Mutating a minibinder against peptidylprolyl isomerase

The target, a eukaryotic peptidylprolyl isomerase: MQTTGSGIQYQVTKQGDGGAKPPKGTKVKAHYTGWLKGFNDGPAFDSSRTKGRFFEFQAGVGQVIPGWDEMICDMTKGEARNIILPPNMAYGSRGAGGVIPPNATLYFEMELVDF

The starting binder: ESELEELEEEFEEELEELEEELEEELEEGEESSEEISEILERAFKLFARVYKVSGRKMDLLIFFYRLSKKLDEVNFKRFNKGFEEFLEEIEERR

In silico complex, binder last:
């Protein structure tokens, strides 16, 4: 795995087209699956793949948690990654209701489908 | 499909309106917990519609993230507790 300056760990699991990366503000279509304990460790807390419908958002503008923004803006079309987000790149010490505990490290597989 | 995309755009616009209303209430230095509570209740009504359409918790987690980062600690704790209760409720309806 590679580690970014922000502390995100990632591994490319599927190569993208090696072309353009999404410019800031670009609407992207992504797939994801998220876990609390580790990749494929216990049930995912959610996945876009179960309905076969992309999750769409504007890249790099704070519409999503900071770890998602950093990763998606560094990917090329078709690329997929296993991503480990430290708490400060996700929900921090606050967490999110009963789904994301305080200070949780999040594990995502993420694919940039299109933009 | 295109109807689903239009609905998701409407949800995004509604969230942006709630974000703006929160910023205005907090920027004026008037910590009217009543106005903030009303905005957050409207957020939960939006969350219900979003989940009914998407069936995905991540859509809710993202919207929660965007609103929560604008809140001070007192309002966040209330919002977070409400969110937990909301998530428990939608689990029971499934």
């Amino acid at each position: 795995m590679q580690t970014t300056g922000s502390g995100i760990q990632y591994q490319v699991t599927k190569q993208g087209d090696g072309g353009a990366k999404p410019p800031k503000g670009t609407k992207v279509k992504a797939h994801y699956t998220g876990w609390l304990k580790g990749f494929n460790d216990g049930p995912a807390f959610d996945s876009s793949r179960t309905k076969g419908r992309f999750f769409e958002f504007q890249a790099g503008v704070g519409q999503v948690i900071p770890g998602w923004d950093e990763m998606i803006c560094d990917m090329t079309k078709g690329e997929a990654r296993n991503i480990i987000l430290p708490p400060n790149m996700a929900y921090g010490s606050r967490g999110a209701g009963g789904v994301i505990p305080p200070n949780a490290t999040l594990y995502f597989e993420m694919e940039l489908v299109d933009f | 499909e295109s109807e689903l995309e239009e609905l998701e755009e409407e949800f995004e616009e509604e969230l942006e309106e709630l974000e703006e209303e929160l910023e205005e209430e907090l920027e004026e230095g008037e910590e009217s917990s009543e106005e903030i509570s009303e905005i957050l209740e409207r957020a939960f009504k939006l969350f219900a519609r979003v989940y009914k359409v998407s069936g995905r918790k991540m859509d809710l987690l993202i919207f929660f993230y965007r609103l929560s980062k604008k809140l001070d600690e007192v309002n966040f704790k209330r919002f977070n507790k409400g969110f937990e209760e909301f998530l428990e409720e939608i689990e029971e309806r499934r």

All structures and binding changes described here are computed predictions, not experimental observations.

Q: Do the binder mutations E12T and R56Y strengthen predicted binding?

A: No, it gets weaker, so the starting design remains the reference, the best design so far. Binder Thr12 loses the hydrogen bond to target Gln63. In a binder loop, Arg56 hydrogen-bonds to the backbone of target Arg53 and Phe54, whereas tyrosine keeps only the Arg53 bond. Either loss could matter.

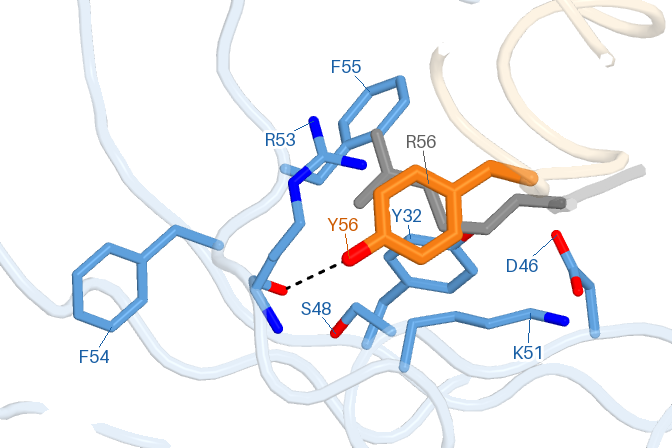
R56Y, with the old side chain gray, the new one orange and target residues blue, including Arg53 and Phe54. Only one of the repeated predictions is pictured each time, with dashes for its possible hydrogen bonds; the description keeps to bonds found in a majority of the models.

Q: Do V53L and L61A hurt predicted binding?

A: Yes, they hurt it. Binder residue 53 only grazes the target either way. Leu61, on binder helix 3, rests against target Phe45, Val99 and Ile100, while alanine reaches only Tyr91. Leaving that hydrophobic patch uncovered is the likelier cost.

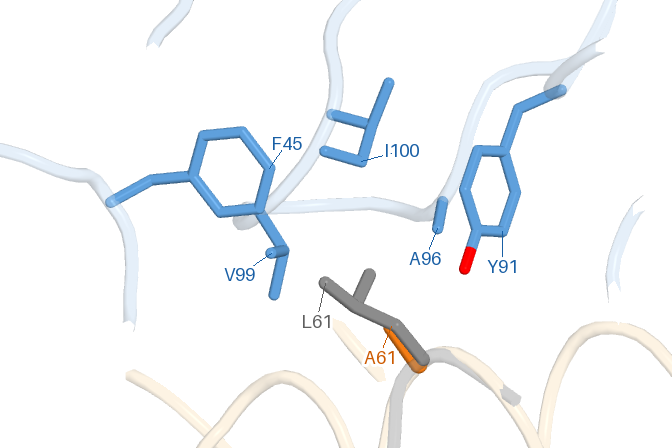
L61A beside target Phe45, Tyr91, Val99 and Ile100.

Q: If K57Y and F64L were made, would binding suffer?

A: Yes, it is predicted to suffer badly. Binder Tyr57 keeps lysine's contacts with target Asp46 and adds Phe45 and Val99, and binder Leu64 still meets target Ala96. However, binder Leu61 loses target Val99 and Ile100, so the new contacts may come at the expense of better ones.

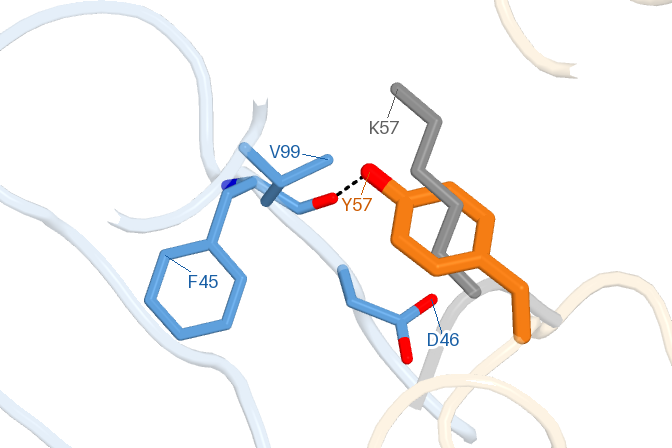
K57Y beside target Phe45, Asp46 and Val99.

Q: Do R56I and Y65W strengthen binding?

A: No, modelled binding weakens. Binder Trp65 covers the same target residues as tyrosine: Val64, Ile65, Pro66 and Tyr91. Binder Ile56, whose side chain cannot donate hydrogen bonds, loses both bonds to the target backbone and touches only Lys51 there, making it the stronger suspect.

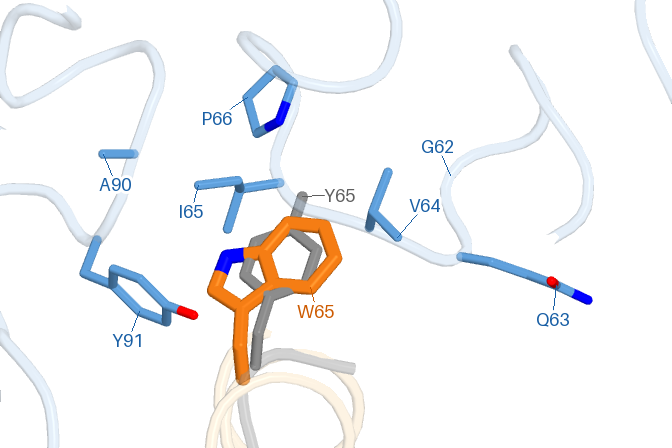
Y65W beside target Val64, Ile65, Pro66 and Tyr91.

Q: Do D59V and L61V hurt binding?

A: Yes, predicted binding drops. Binder Val59 lies against target Phe55, as aspartate does. Binder Val61 meets target Tyr91 and Val99 but gives up Phe45, Ile100 and the hydrogen bond to Tyr91, again suggesting that leucine's reach matters.

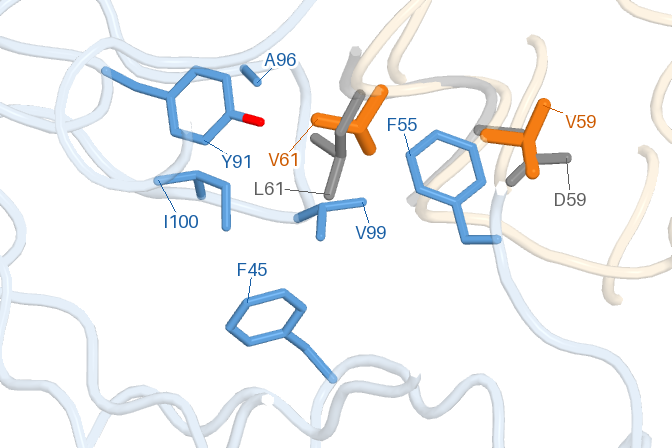
L61V and D59V with target Phe45, Phe55, Tyr91 and Val99.

Q: If L4A and Y65W were made, would binding suffer?

A: No, it is predicted to improve, and this design becomes the reference. Binder Ala4 still touches target Arg53, and binder Trp65 keeps tyrosine's partners. Elsewhere, binder Arg56 gains target Tyr32, while binder Lys69 loses its bond to target Gly62. The broader tryptophan ring may cover its hydrophobic patch better, but the contacts offer no clear explanation and neither mutation is tested alone.

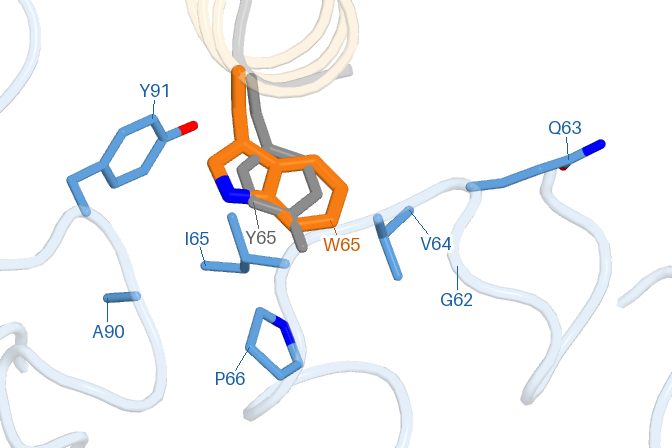
Y65W with target Gly62 through Pro66 and Tyr91.

Q: Do K57I and F64H strengthen the new reference's binding?

A: No, predicted binding stays about the same, and neither is kept. Binder residue 57 bonds to target Asp46 through its own backbone, which isoleucine does just like lysine. Binder His64 keeps a ring against target Ala96, though binder Phe83 loses contact there.

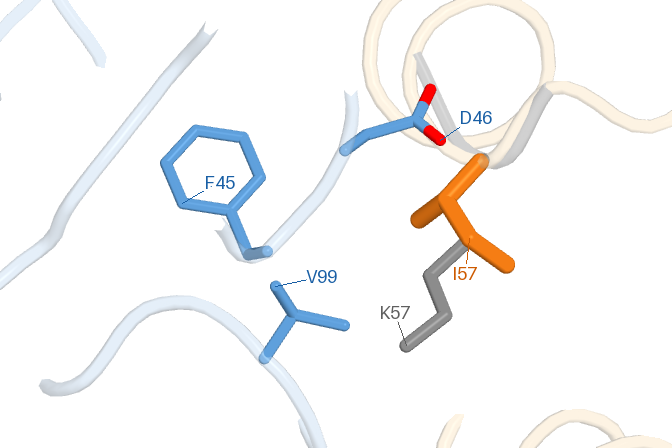
K57I beside target Phe45, Asp46 and Val99.

Q: Do S54T and F64H hurt binding?

A: Yes, computed binding weakens. Binder residue 54 only brushes the target, and binder His64 still meets target Ala96. As in the previous step, binder Phe83 loses target Ala96, but now binder Leu87 also loses target Val99. Looser contact along binder helix 4 may explain the difference.

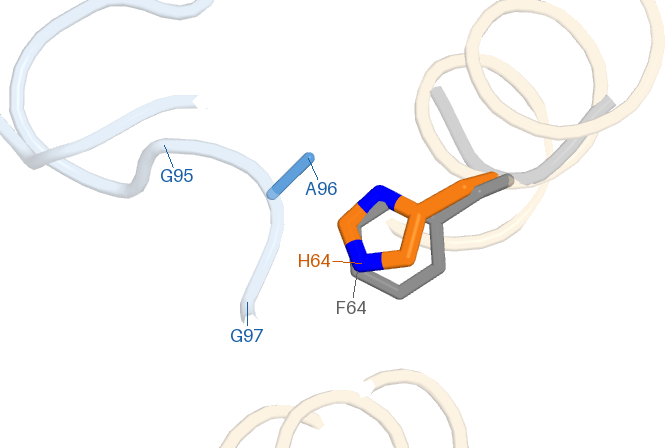
F64H beside target Gly95, Ala96 and Gly97.

Q: If R56D and D59I were made, would binding suffer?

A: Yes, it is expected to suffer. Binder Ile59 retains contact with target Phe55. Binder Asp56 forms salt bridges with target Lys51 and Arg53, but loses arginine's bonds to the target backbone and sits near the like charge of target Asp46. Attractive charges apparently do not guarantee a better fit.

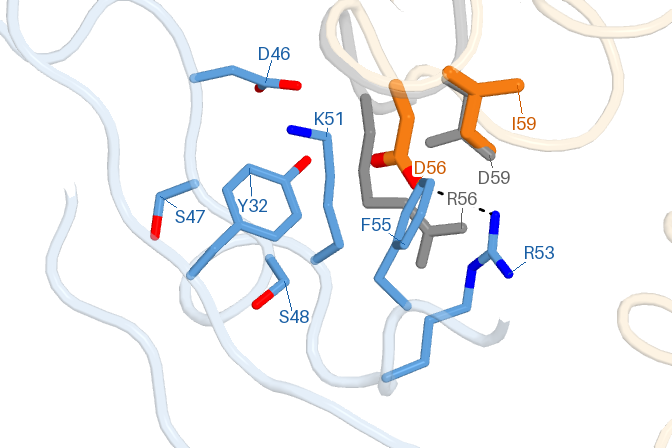
R56D and D59I with target Asp46, Lys51, Arg53 and Phe55.

Q: Do R56Y and F83T strengthen binding?

A: No, predicted binding gets far weaker. Binder Tyr56 again lacks the bond to target Phe54. Binder Thr83 cannot reach target Ala96 as phenylalanine does, and binder Leu87 loses target Val99. Losses in separate parts of the interface probably add up.

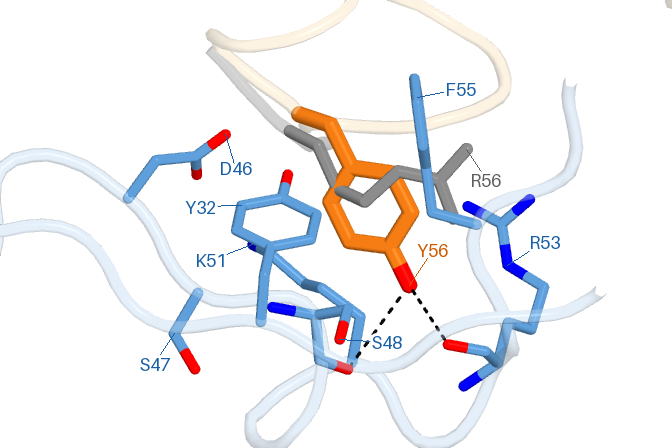
R56Y beside target Ser48, Lys51, Arg53 and Phe55.

Q: Do F64W and F83H hurt binding?

A: Yes, modelled binding falls sharply. Binder Trp64 keeps target Ala96 and adds Tyr91, while binder His83 trades target Ala96 for a hydrogen bond to the Gly97 backbone. Crowding by tryptophan or burial of polar histidine could be costly, but the contacts do not explain so large a drop.

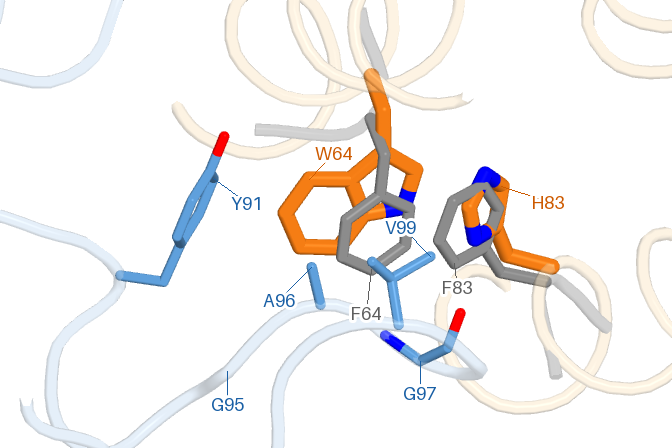
F64W and F83H with target Tyr91, Ala96 and Gly97.

Q: If E12Y and E16D were made, would binding suffer?

A: No, it is predicted to hold steady, and the reference stands. Binder Tyr12 loses glutamate's hydrogen bond to target Gln63, and binder residue 16 has no lasting target contact either way. That bond looks dispensable, which points toward R56Y as the trouble in the first step.

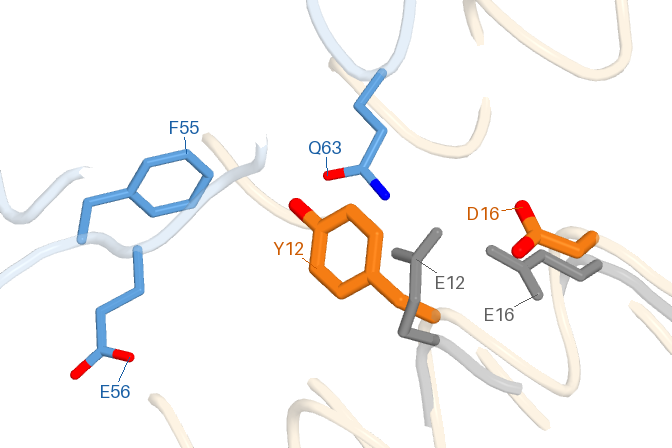
E12Y and E16D with target Phe55, Glu56 and Gln63.

Q: Do E5R and E84Q strengthen binding?

A: No, computed binding stays about the same, so neither is kept. On binder helix 1, Arg5 touches target Glu56 and removes a pairing of like charges. Binder Gln84 keeps target Gly97 but loses Gly98. These effects may be small, or they may cancel.

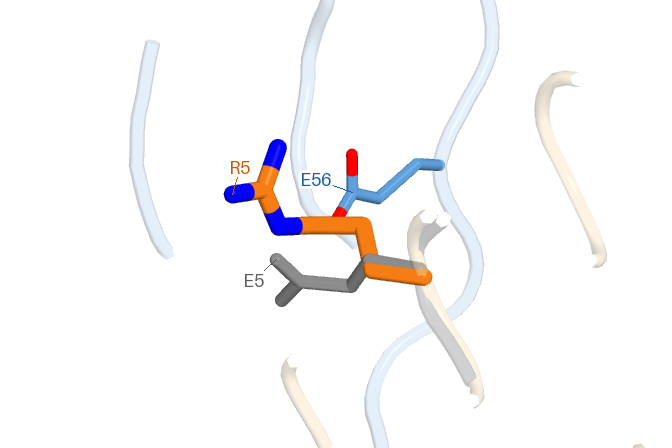
E5R beside target Glu56.

Q: Do W65G and R66H hurt binding?

A: Yes, they are predicted to hurt. Binder His66 adds hydrogen bonds to the backbone of target Gly62 and Gln63, but binder Gly65 gives up nearly all of tryptophan's contacts. Losing the ring probably outweighs the new bonds, and flexible glycine may also destabilize helix 3.

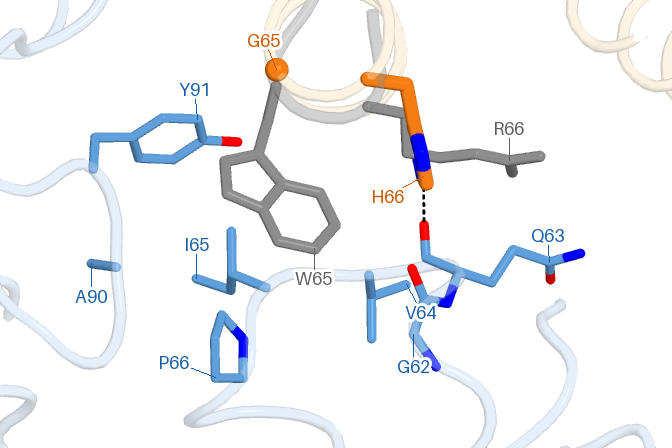
W65G and R66H with target Gly62 through Pro66 and Tyr91.

Q: If M58F and R66Y were made, would binding suffer?

A: Yes, modelled binding would suffer. Binder Met58 sits among target Tyr32, Trp68 and Phe108. Phenylalanine keeps these and also meets target Phe45 and Phe55, while binder Tyr66 loses arginine's contact with target Gln63. A rigid ring may suit this aromatic pocket less than flexible methionine, or the cost may lie with R66Y.

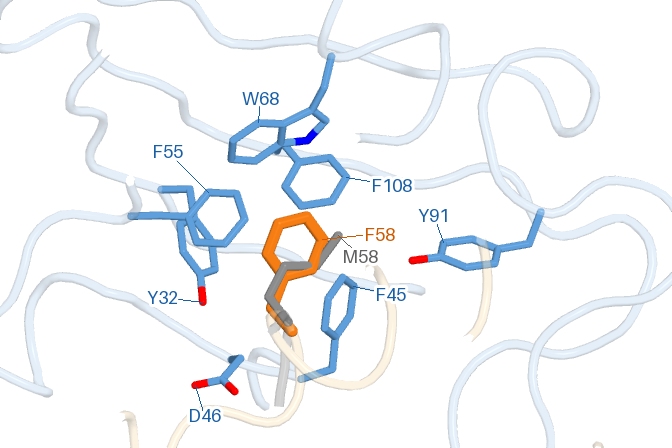
M58F among target Tyr32, Phe45, Phe55, Trp68 and Phe108.

Q: Do E5Y and E16T strengthen binding?

A: No, predicted binding is essentially unchanged, and the reference stays. Binder Tyr5 lies against target Arg53 and Glu56 and bonds to the Phe54 backbone, while binder Thr16 makes no lasting contact. Again, removing the negative charge near target Glu56 brings no evident gain.

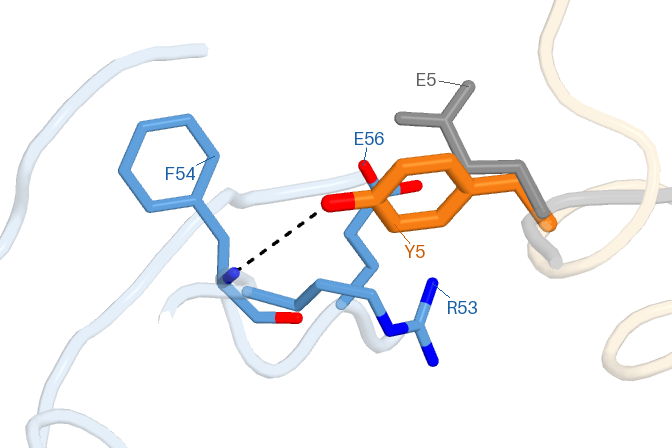
E5Y beside target Arg53, Phe54 and Glu56.

Q: Do E5N and W65N hurt binding?

A: Yes, predicted binding is far weaker. Binder Asn5 only skims the target. Binder Asn65 keeps target Tyr91 but loses Val64, Ile65 and Pro66. Since position 5 tolerates other mutations, the likelier cause is a small polar side chain facing this hydrophobic patch.

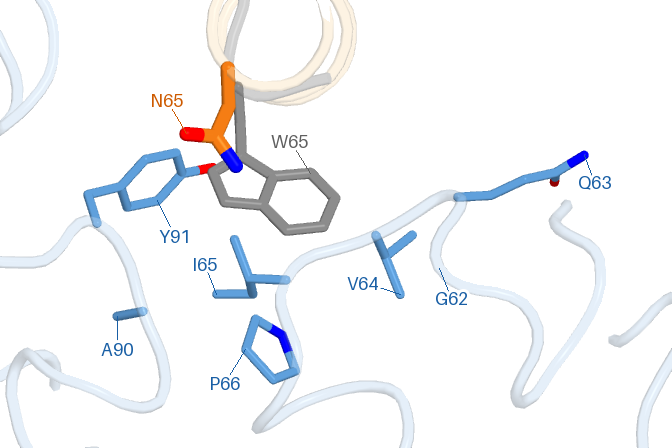
W65N beside target Val64, Ile65, Pro66 and Tyr91.

Q: If I62S and L87I were made, would binding suffer?

A: No, it is predicted to improve, and both join the reference. Binder Ser62 exchanges isoleucine's contacts with target Phe55, Val64 and Trp68 for a hydrogen bond to the Gln63 backbone. Binder Ile87 keeps target Val99 and adds Gly98. Binder Met58 gains target Phe55 and binder Trp65 bonds to target Gly62, though binder Leu61 loses target Phe45. The smaller serine may let helix 3 settle differently, but either mutation could be responsible.

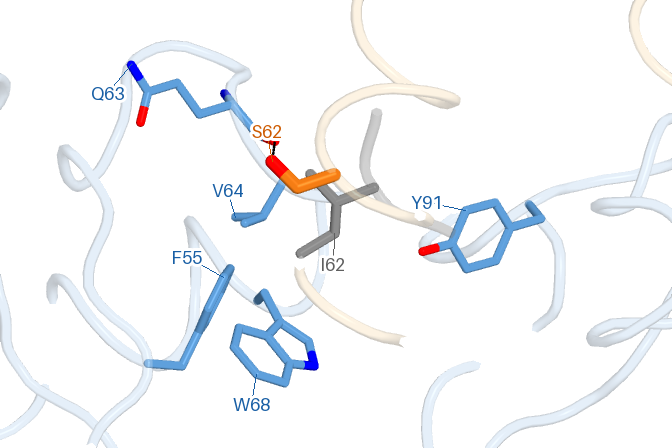
I62S beside target Phe55, Gln63, Val64 and Trp68.

This last reference is the best design overall. It carries L4A, I62S, Y65W and L87I, has a confidently modelled interface and is predicted to bind far better than the start.

Its sequence: ESEAEELEEEFEEELEELEEELEEELEEGEESSEEISEILERAFKLFARVYKVSGRKMDLLSFFWRLSKKLDEVNFKRFNKGFEEFIEEIEERR

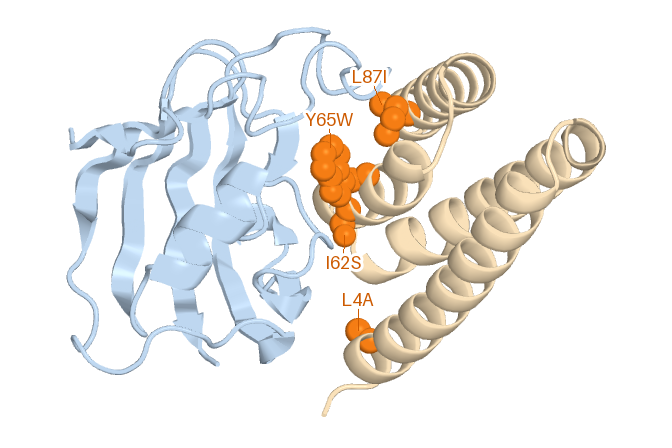
The whole final complex, with the target pale blue, the binder pale orange and the side chains that differ from the start as orange spheres.

Against this target, the predictions favor an interface built on binder helix 3: flexible Met58 in the aromatic pocket, Leu61 reaching target Val99, and a large ring at 65, tryptophan in the best design, over target Val64, Ile65, Pro66 and Tyr91. Small, polar Ser62 is favored together with Ile87. On either side, they favor binder Arg56 bonding to the backbone of target Arg53 and Phe54, and binder Phe64 and Phe83 against target Ala96. Binder positions 5, 12 and 16 appear tolerant.

Because the mutations come in pairs, these preferences are inferences. The predictions argue against replacing binder Arg56, shortening Leu61, removing the ring at 65 or making position 83 polar, even when the new design offers extra hydrogen bonds or salt bridges.